Student: How does a nanobody grip a surface where small hydrophobic side chains lie among charged and polar groups on helices and loops? The target is a DUF7793 domain-containing protein from Archangiaceae.

Target sequence: MEVRSQSIWRDGDGIIRAKMKPGIEIGLEDAREAVRAIAGLCEGIQRPVLVDMTALRAMDRAARVYFAGPETAQVESAAALIVSSPLTRAIGNFFMGLNKPLFPTRLFTSEAEALAWLKTFLR

Starting nanobody: QVQLVESGGGLVQTGDSLRLSCAASGRTSSTLRLGWFRQAPGKERELVAAILIGLDFIYYADFAKGRFTISRDNAKNMLYLRMSSLKPEDTAVYYCAARVLVRRGGRYELADYWGQGTQVTVSS

Backbone model:
Amino acid sequence: MEVRSQSIWRDGDGIIRAKMKPGIEIGLEDAREAVRAIAGLCEGIQRPVLVDMTALRAMDRAARVYFAGPETAQVESAAALIVSSPLTRAIGNFFMGLNKPLFPTRLFTSEAEALAWLKTFLR
Amino acid sequence: QVQLVESGGGLVQTGDSLRLSCAASGRTSSTLRLGWFRQAPGKERELVAAILIGLDFIYYADFAKGRFTISRDNAKNMLYLRMSSLKPEDTAVYYCAARVLVRRGGRYELADYWGQGTQVTVSS
Repeated sequence: MEVRSQSIWRDGDGIIRAKMKPGIEIGLEDAREAVRAIAGLCEGIQRPVLVDMTALRAMDRAARVYFAGPETAQVESAAALIVSSPLTRAIGNFFMGLNKPLFPTRLFTSEAEALAWLKTFLR
Repeated sequence: QVQLVESGGGLVQTGDSLRLSCAASGRTSSTLRLGWFRQAPGKERELVAAILIGLDFIYYADFAKGRFTISRDNAKNMLYLRMSSLKPEDTAVYYCAARVLVRRGGRYELADYWGQGTQVTVSS
């Protein structure tokens, strides 16, 4: 499914995939919209999520707080963040260190490694 | 902490309707999810329906879609489950549940609270 900030779908293994749209800057309402879309794909359980952040330009503080927070934790059992540049790595590191997500979160540069890690959270 | 008390269970016939109620009390202001679960003899507890409060999202299990309606009254701290077109397979203990954001040792975490359950028995 498509929302303003990203494409979101459930893959064949039940992992939620989110791919940021090119040049996007994410605000709070974008974060709310994304988490609600994930809720619709989860079928009543938390699911591991792979977030491809490689096209992301910016994410404001309110969005980071929301993505790390309790509403997101209701639908995400773990998050793997794909980063490709000093910018996206810095955003990912700020998210991890300052916002401290309520669920397991890790940065990756490899989608294959991220998926392997996320599969350990499938039931 | 949060206390949950279910009521409204009983013995009914196939095709009947029944409304379950759950009274919530205690520290309810940080509640993130209100839901109904059920457990039939010899089976695991399963989610029936839930309201994800901050997300404005309502989930129903497949067996409940079209037959059950979850709702709440915030002013009275009440959660309801209206069950219609009841079947013998709906026989179970029904539990009210709340997921609440709590603060422990300077950190936030999610805590689940459960009621004691109310028996629903559907005869043929």

Tutor: It has to cover nonpolar atoms while leaving polar groups a partner or access to water. All structures and binding effects here are model predictions, not experimental findings. Numbering runs sequentially along each chain, with no antibody scheme.

At the start, CDR1's Leu32 lies against target Pro70 and Gln74, with a backbone hydrogen bond to the latter. In CDR2, Leu55 meets target Val35 and Glu71, the backbones of Leu55 and Asp56 bond to target Arg36, Phe57 covers target Ala39 and Gly40, and Tyr59 covers target Glu43 and Gly44. CDR3's Leu101 touches target Leu102.

Student: What does the nanobody substitution Leu52Tyr do in CDR2?

Tutor: Computed binding goes up sharply. Leucine only grazes target Gln74 and Val75, whereas tyrosine rests against Gln74. Its longer, flat side chain probably offers the glutamine a broader surface. This variant becomes the best design so far.

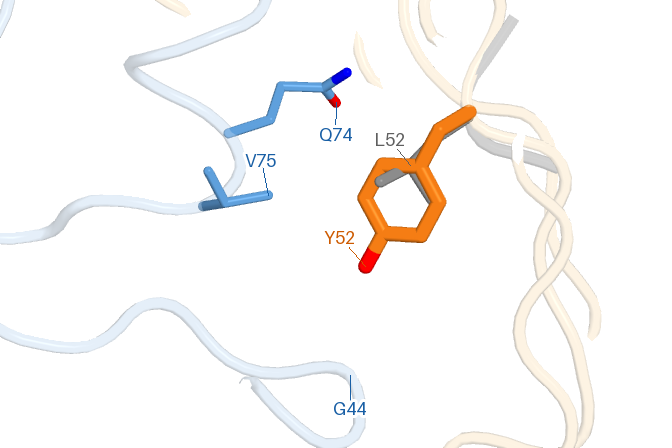
Leu52Tyr, with the old side chain gray, the new one orange, and target Gly44, Gln74 and Val75 blue. Only one of the repeated predictions is pictured each time, with dashes for its possible hydrogen bonds; the text follows the consensus of the predictions, so the two can differ.

Student: And Tyr52Ser with Gly54Ala, both in CDR2?

Tutor: Computed binding goes down a long way. Beforehand, Tyr52 meets target Gln74 and Gly54 skims target Arg32 and Tyr66; afterwards, the nanobody cannot be placed reliably. Losing the ring is a plausible cause, but the two effects cannot be separated.

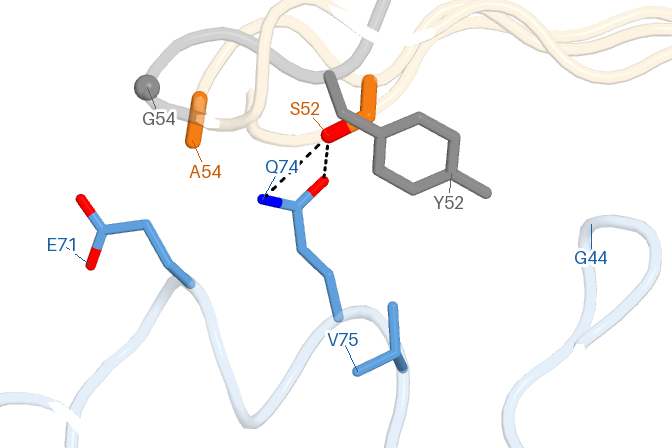
Tyr52Ser and Gly54Ala with target Gly44, Glu71, Gln74 and Val75.

Student: What about Leu55Tyr in the same loop?

Tutor: It sends computed binding down steeply. Tyrosine keeps leucine's contacts with target Val35 and Glu71, adds Ala39, and hydrogen-bonds to the Glu71 backbone. Binder Leu110 also reaches target Gln74. These gains do not explain the loss, though a rigid ring may fit poorly between the target's helices.

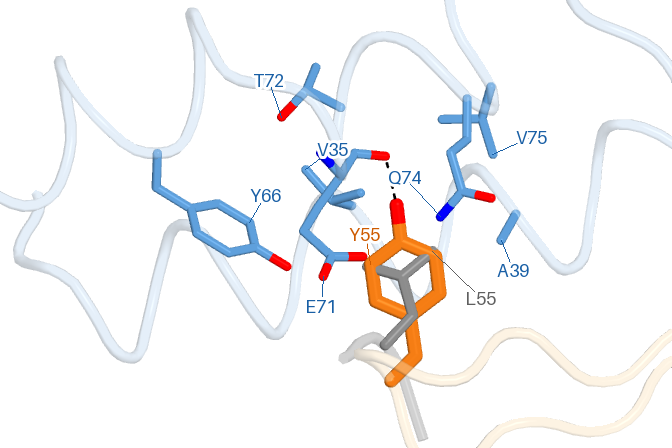
Leu55Tyr with target residues including Val35, Ala39 and Glu71.

Student: How does Arg99Asp in CDR3 fare?

Tutor: Computed binding goes down. Either residue only brushes target Gln74, and binder Arg33 gains a hydrogen bond to the target's Gly44 backbone, so the contacts give no clear reason. Reversing the charge might be unfavorable at a site containing target Glu43 and Glu71.

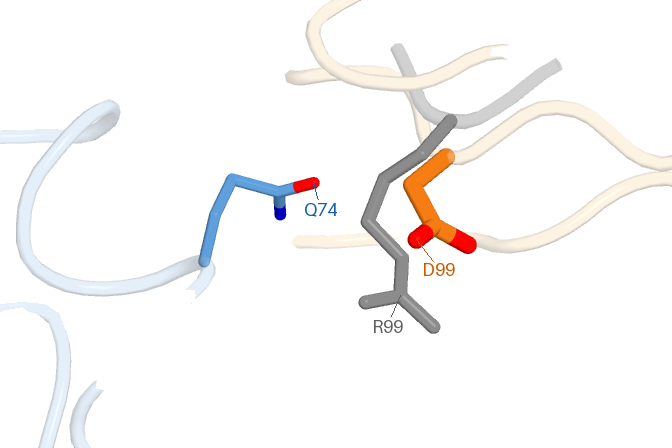
Arg99Asp with target Gln74.

Student: What happens with Leu32Ile in CDR1?

Tutor: Computed binding goes far down. Isoleucine still touches target Gln74 but loses leucine's backbone hydrogen bond to it and the contact with Pro70. Binder Leu110 leaves target Ala73, while binder Tyr108 finds target Leu102. Branching next to the backbone probably spoils the fit, although the two residues are equal in size.

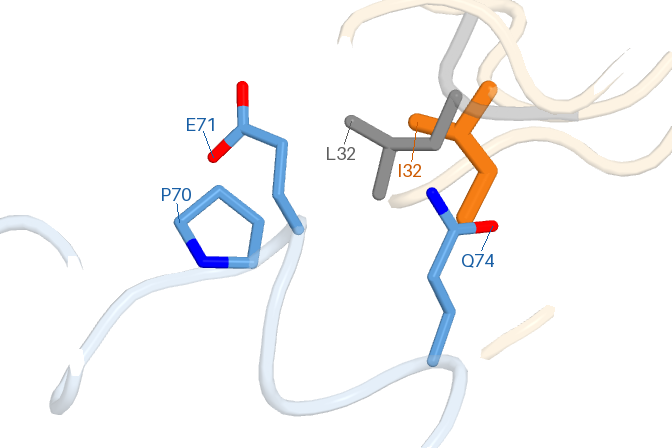
Leu32Ile with target Pro70, Glu71 and Gln74.

Student: And Leu110Arg in CDR3?

Tutor: That brings computed binding down. Nonpolar contact with target Ala73 gives way to a hydrogen bond to its backbone. Binder Gly54 and Arg99 gain bonds to target Tyr66 and Gln74, respectively, but binder Leu32 loses its bond to Gln74. The new polar contacts apparently do not repay what is lost.

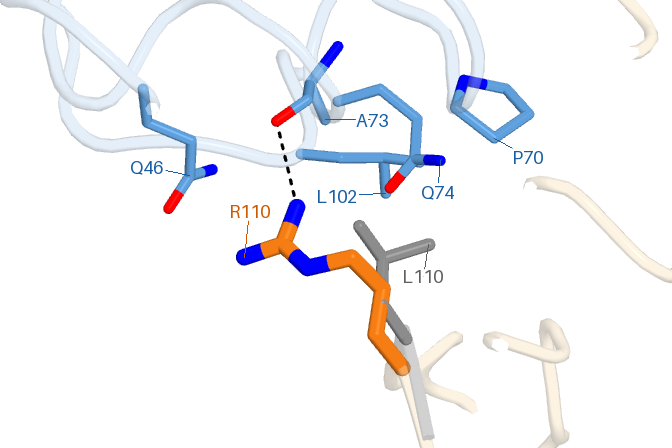
Leu110Arg with target residues including Pro70, Ala73 and Gln74.

Student: What does Leu55Met do in CDR2?

Tutor: Computed binding stays about level. Methionine keeps the contacts with target Val35 and Glu71 and makes a backbone hydrogen bond to Arg36, while binder Tyr108 meets target Leu102. A flexible hydrophobic chain seems an adequate stand-in, but the best design so far keeps leucine.

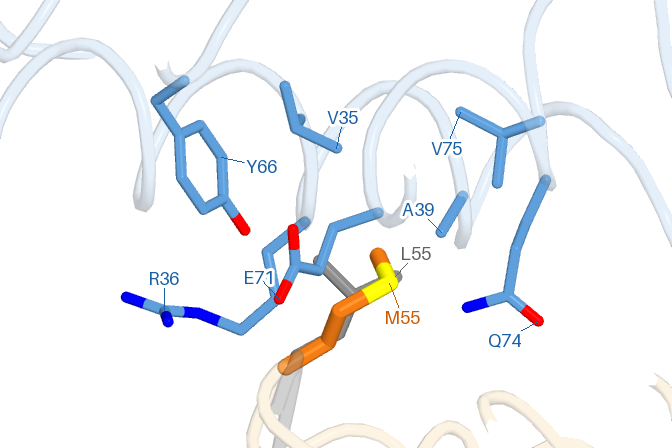
Leu55Met with target residues including Val35, Arg36 and Glu71.

Student: And Leu55Trp?

Tutor: Computed binding goes down heavily. Beyond target Val35 and Glu71, tryptophan reaches Arg36, Ala39 and Val75 and hydrogen-bonds to Tyr66. However, binder Leu32 loses its backbone bond to target Gln74. As with tyrosine, accommodating a bulky ring may cost more than its contacts return.

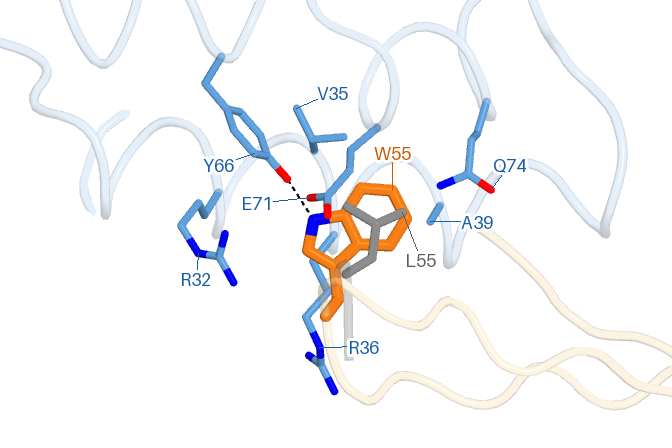
Leu55Trp with target residues including Val35, Arg36, Ala39, Tyr66 and Glu71.

Student: What about Arg33His in CDR1 with Leu101Val in CDR3?

Tutor: Together they take computed binding far down. Arg33 lightly touches target Gly44 and Gln74, and histidine retains only the touch on Gln74. Leu101 lies against target Pro70 in the best design so far, as does valine here. These small differences neither explain the drop nor assign it to one substitution.

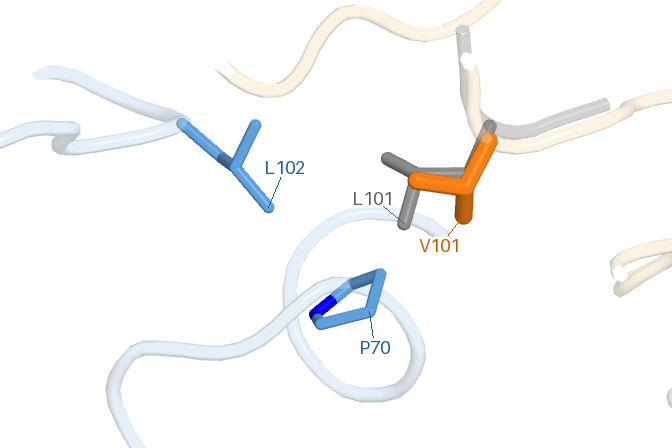
Leu101Val with target Pro70 and Leu102.

Student: How about Gly54Asn in CDR2 with Glu109Val in CDR3?

Tutor: Computed binding goes up. Where glycine only skims target Arg32 and Tyr66, asparagine sits against Glu71 and hydrogen-bonds to it, as an amide donor can. Binder Arg33 also gains a bond to the target's Gly44 backbone. Neither residue at binder position 109 has a lasting target contact. Asn54 offers the more visible explanation, but removing a negative charge could also matter. Both substitutions join Tyr52 in the best design so far.

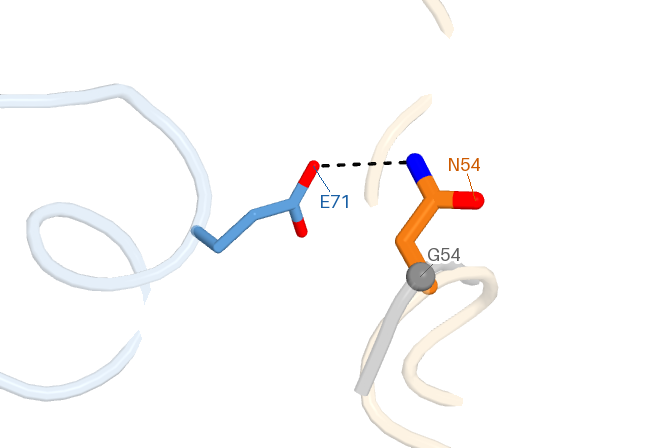
Gly54Asn with target Glu71.

Student: What do Arg103Leu and Asp112Ala do together in CDR3?

Tutor: Computed binding is essentially unchanged. Neither position steadily engages the target before or after, which probably explains the tolerance. The pair is not carried forward.

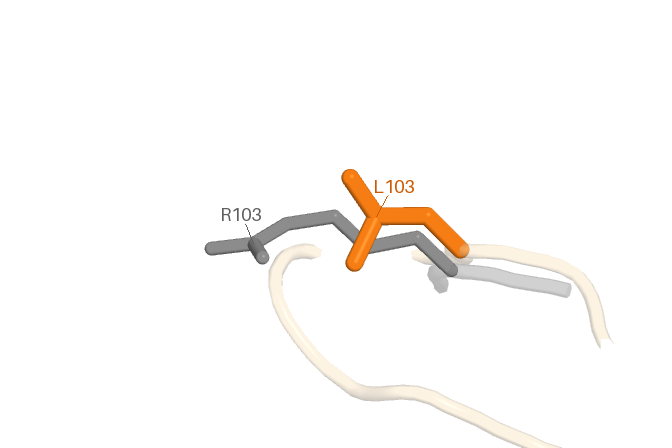
Arg103Leu, with no target residue near enough to draw.

Student: And Tyr52His in CDR2?

Tutor: Computed binding goes down sharply. Tyrosine's close contact with target Gln74 becomes a glancing touch on Gln74 and Val75, much as with the original leucine. An aromatic ring alone seems insufficient, and tyrosine's reach and surface area probably matter.

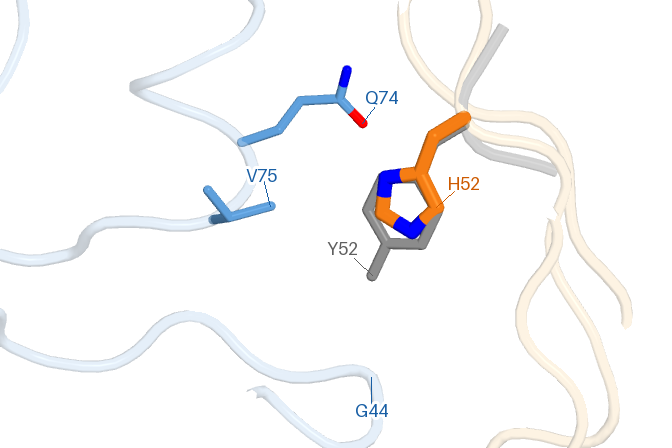
Tyr52His with target Gly44, Gln74 and Val75.

Student: What comes of Arg104Leu in CDR3?

Tutor: Computed binding hardly moves. Neither side chain makes a persistent target contact, so the added hydrophobic surface presumably has nothing to cover. Arg104 stays.

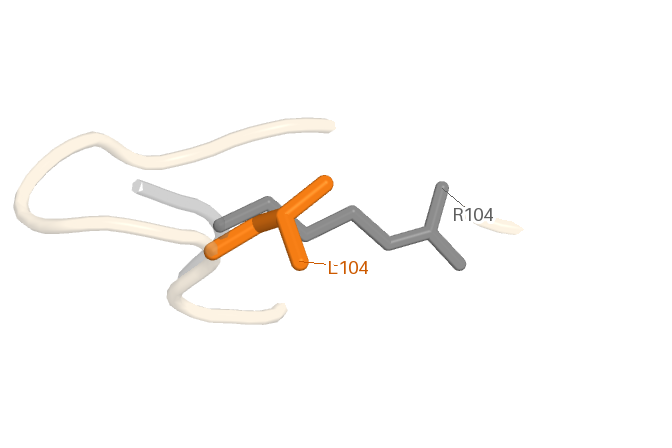
Arg104Leu, with no target residue close enough to show.

Student: What about Tyr52Glu with Tyr59Asn, both in CDR2?

Tutor: The pair drives computed binding far down. Tyr52 ordinarily meets target Gln74, and Tyr59 covers target Glu43 and Gly44, but this variant has no dependable bound arrangement to inspect. Replacing two broad rings with smaller polar groups plausibly removes useful surface, though each substitution's share is unknown.

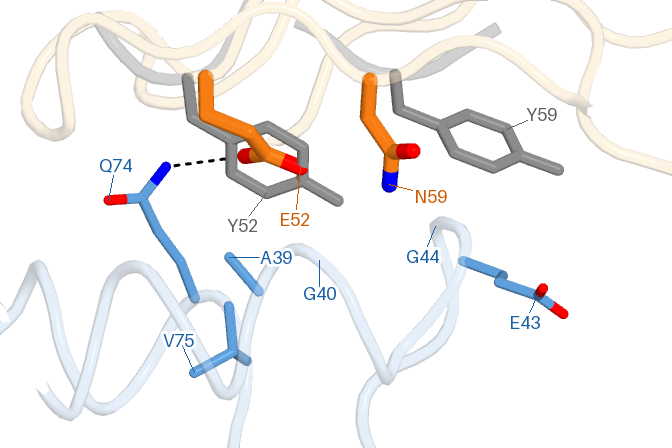
Tyr52Glu and Tyr59Asn with target residues including Glu43, Gly44 and Gln74.

Student: What does Arg33His do on its own?

Tutor: Computed binding goes down greatly. In the best design so far, this CDR1 arginine hydrogen-bonds to the target's Gly44 backbone; histidine merely grazes target Gln74 and is probably too short to bridge the gap. It could also account for the earlier loss alongside Leu101Val, although that comparison involves no such bond, so arginine's charge may count too.

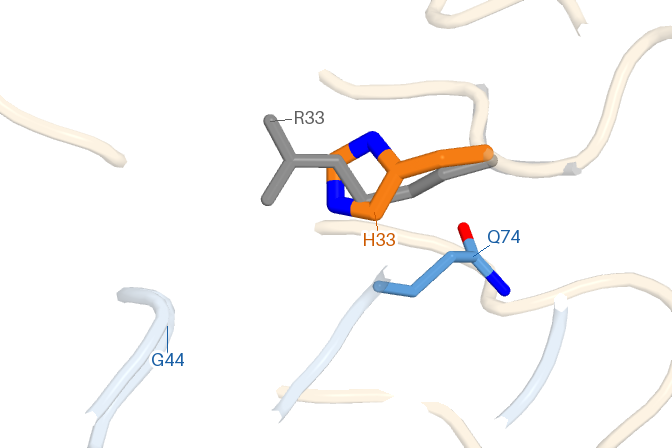
Arg33His with target Gly44 and Gln74.

Student: And Leu110Ser in CDR3?

Tutor: With serine, computed binding goes down. The contact with target Ala73 disappears, as does binder Arg33's bond to target Gly44. Taken with the arginine variant, this suggests that position 110 benefits from a hydrophobic side chain against the alanine.

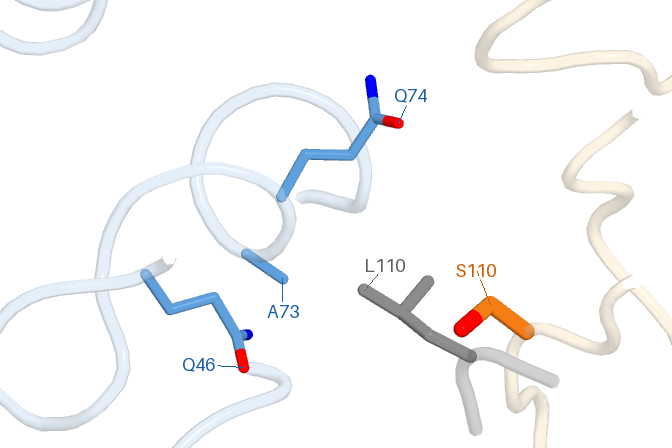
Leu110Ser with target Gln46, Ala73 and Gln74.

Student: How does Leu55Pro fare in CDR2?

Tutor: It pushes computed binding steeply down. Proline keeps leucine's contact with target Val35 and adds Arg36. Binder Asn54 stops resting against target Glu71 and bonds to target Arg32 and Tyr66, binder Leu32 picks up Glu71, and binder Arg33 loses its bond to target Gly44. Proline's constrained backbone may reshape the loop and disturb the wider fit.

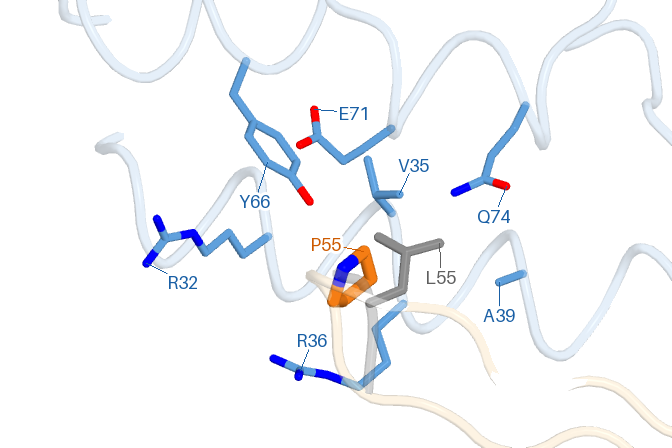
Leu55Pro with target residues including Arg32, Val35, Arg36, Tyr66 and Glu71.

Student: And Leu32Ser in CDR1 with Leu55Tyr in CDR2?

Tutor: Computed binding goes down by a wide margin. Leu32 normally engages target Pro70 and Gln74, and Leu55 target Val35, but this variant's placement is too uncertain to assign contacts. Leu55Tyr is already unfavorable alone in an earlier background, so serine's own effect is unresolved.

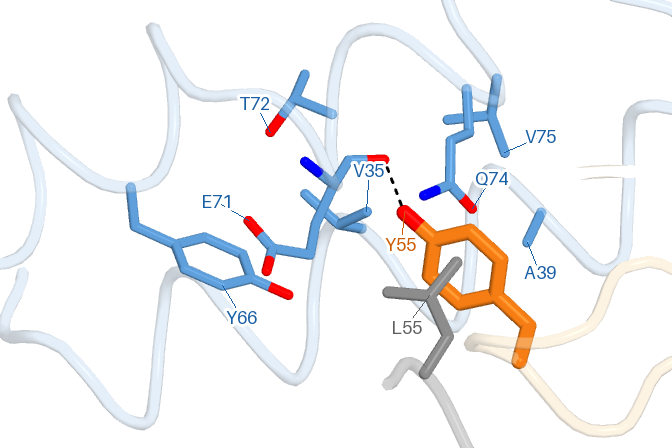
Leu55Tyr with target residues including Val35, Tyr66 and Glu71.

Student: Which design comes out best overall?

Tutor: The one carrying Leu52Tyr, Gly54Asn and Glu109Val. Its computed binding is far above that of the start, and its interface is confidently predicted.

Final nanobody: QVQLVESGGGLVQTGDSLRLSCAASGRTSSTLRLGWFRQAPGKERELVAAIYINLDFIYYADFAKGRFTISRDNAKNMLYLRMSSLKPEDTAVYYCAARVLVRRGGRYVLADYWGQGTQVTVSS

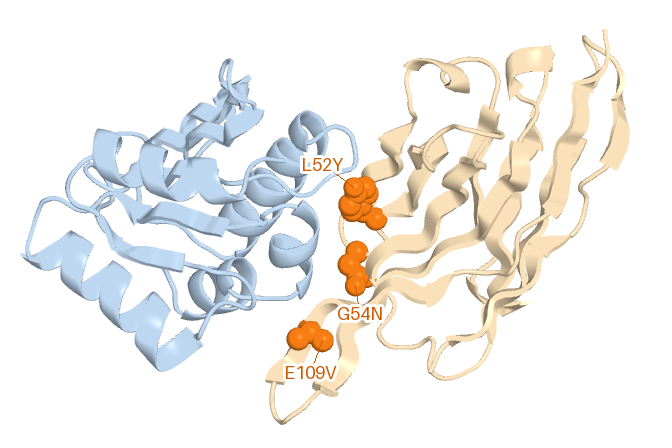
The whole final complex, with the target pale blue, the binder pale orange, and side chains that differ from the start as orange spheres.

Student: So what does this target want from a binder?

Tutor: The predictions favor a close fit along the target helix bearing Pro70, Ala73 and Gln74, supplied by binder Leu32, Tyr52 and Leu110. They favor a long, positively charged donor at binder position 33 for the target's Gly44 backbone, and leucine or methionine at 55 against target Val35. Asn54, bonded to target Glu71, is favored together with Val109.

Binder Asp56, Phe57, Tyr59 and Leu101 complete the modelled interface, with framework Leu47 against target Gly44, though no variant isolates their contributions.

The predictions argue against aromatic rings or proline at binder position 55, isoleucine at 32, histidine at 33 or 52, aspartate at 99, and arginine or serine at 110. The substitutions at 103, 104 and 112, away from the contacts, make little difference. On this surface, the shape of a side chain appears to matter more than how many neighbors it touches.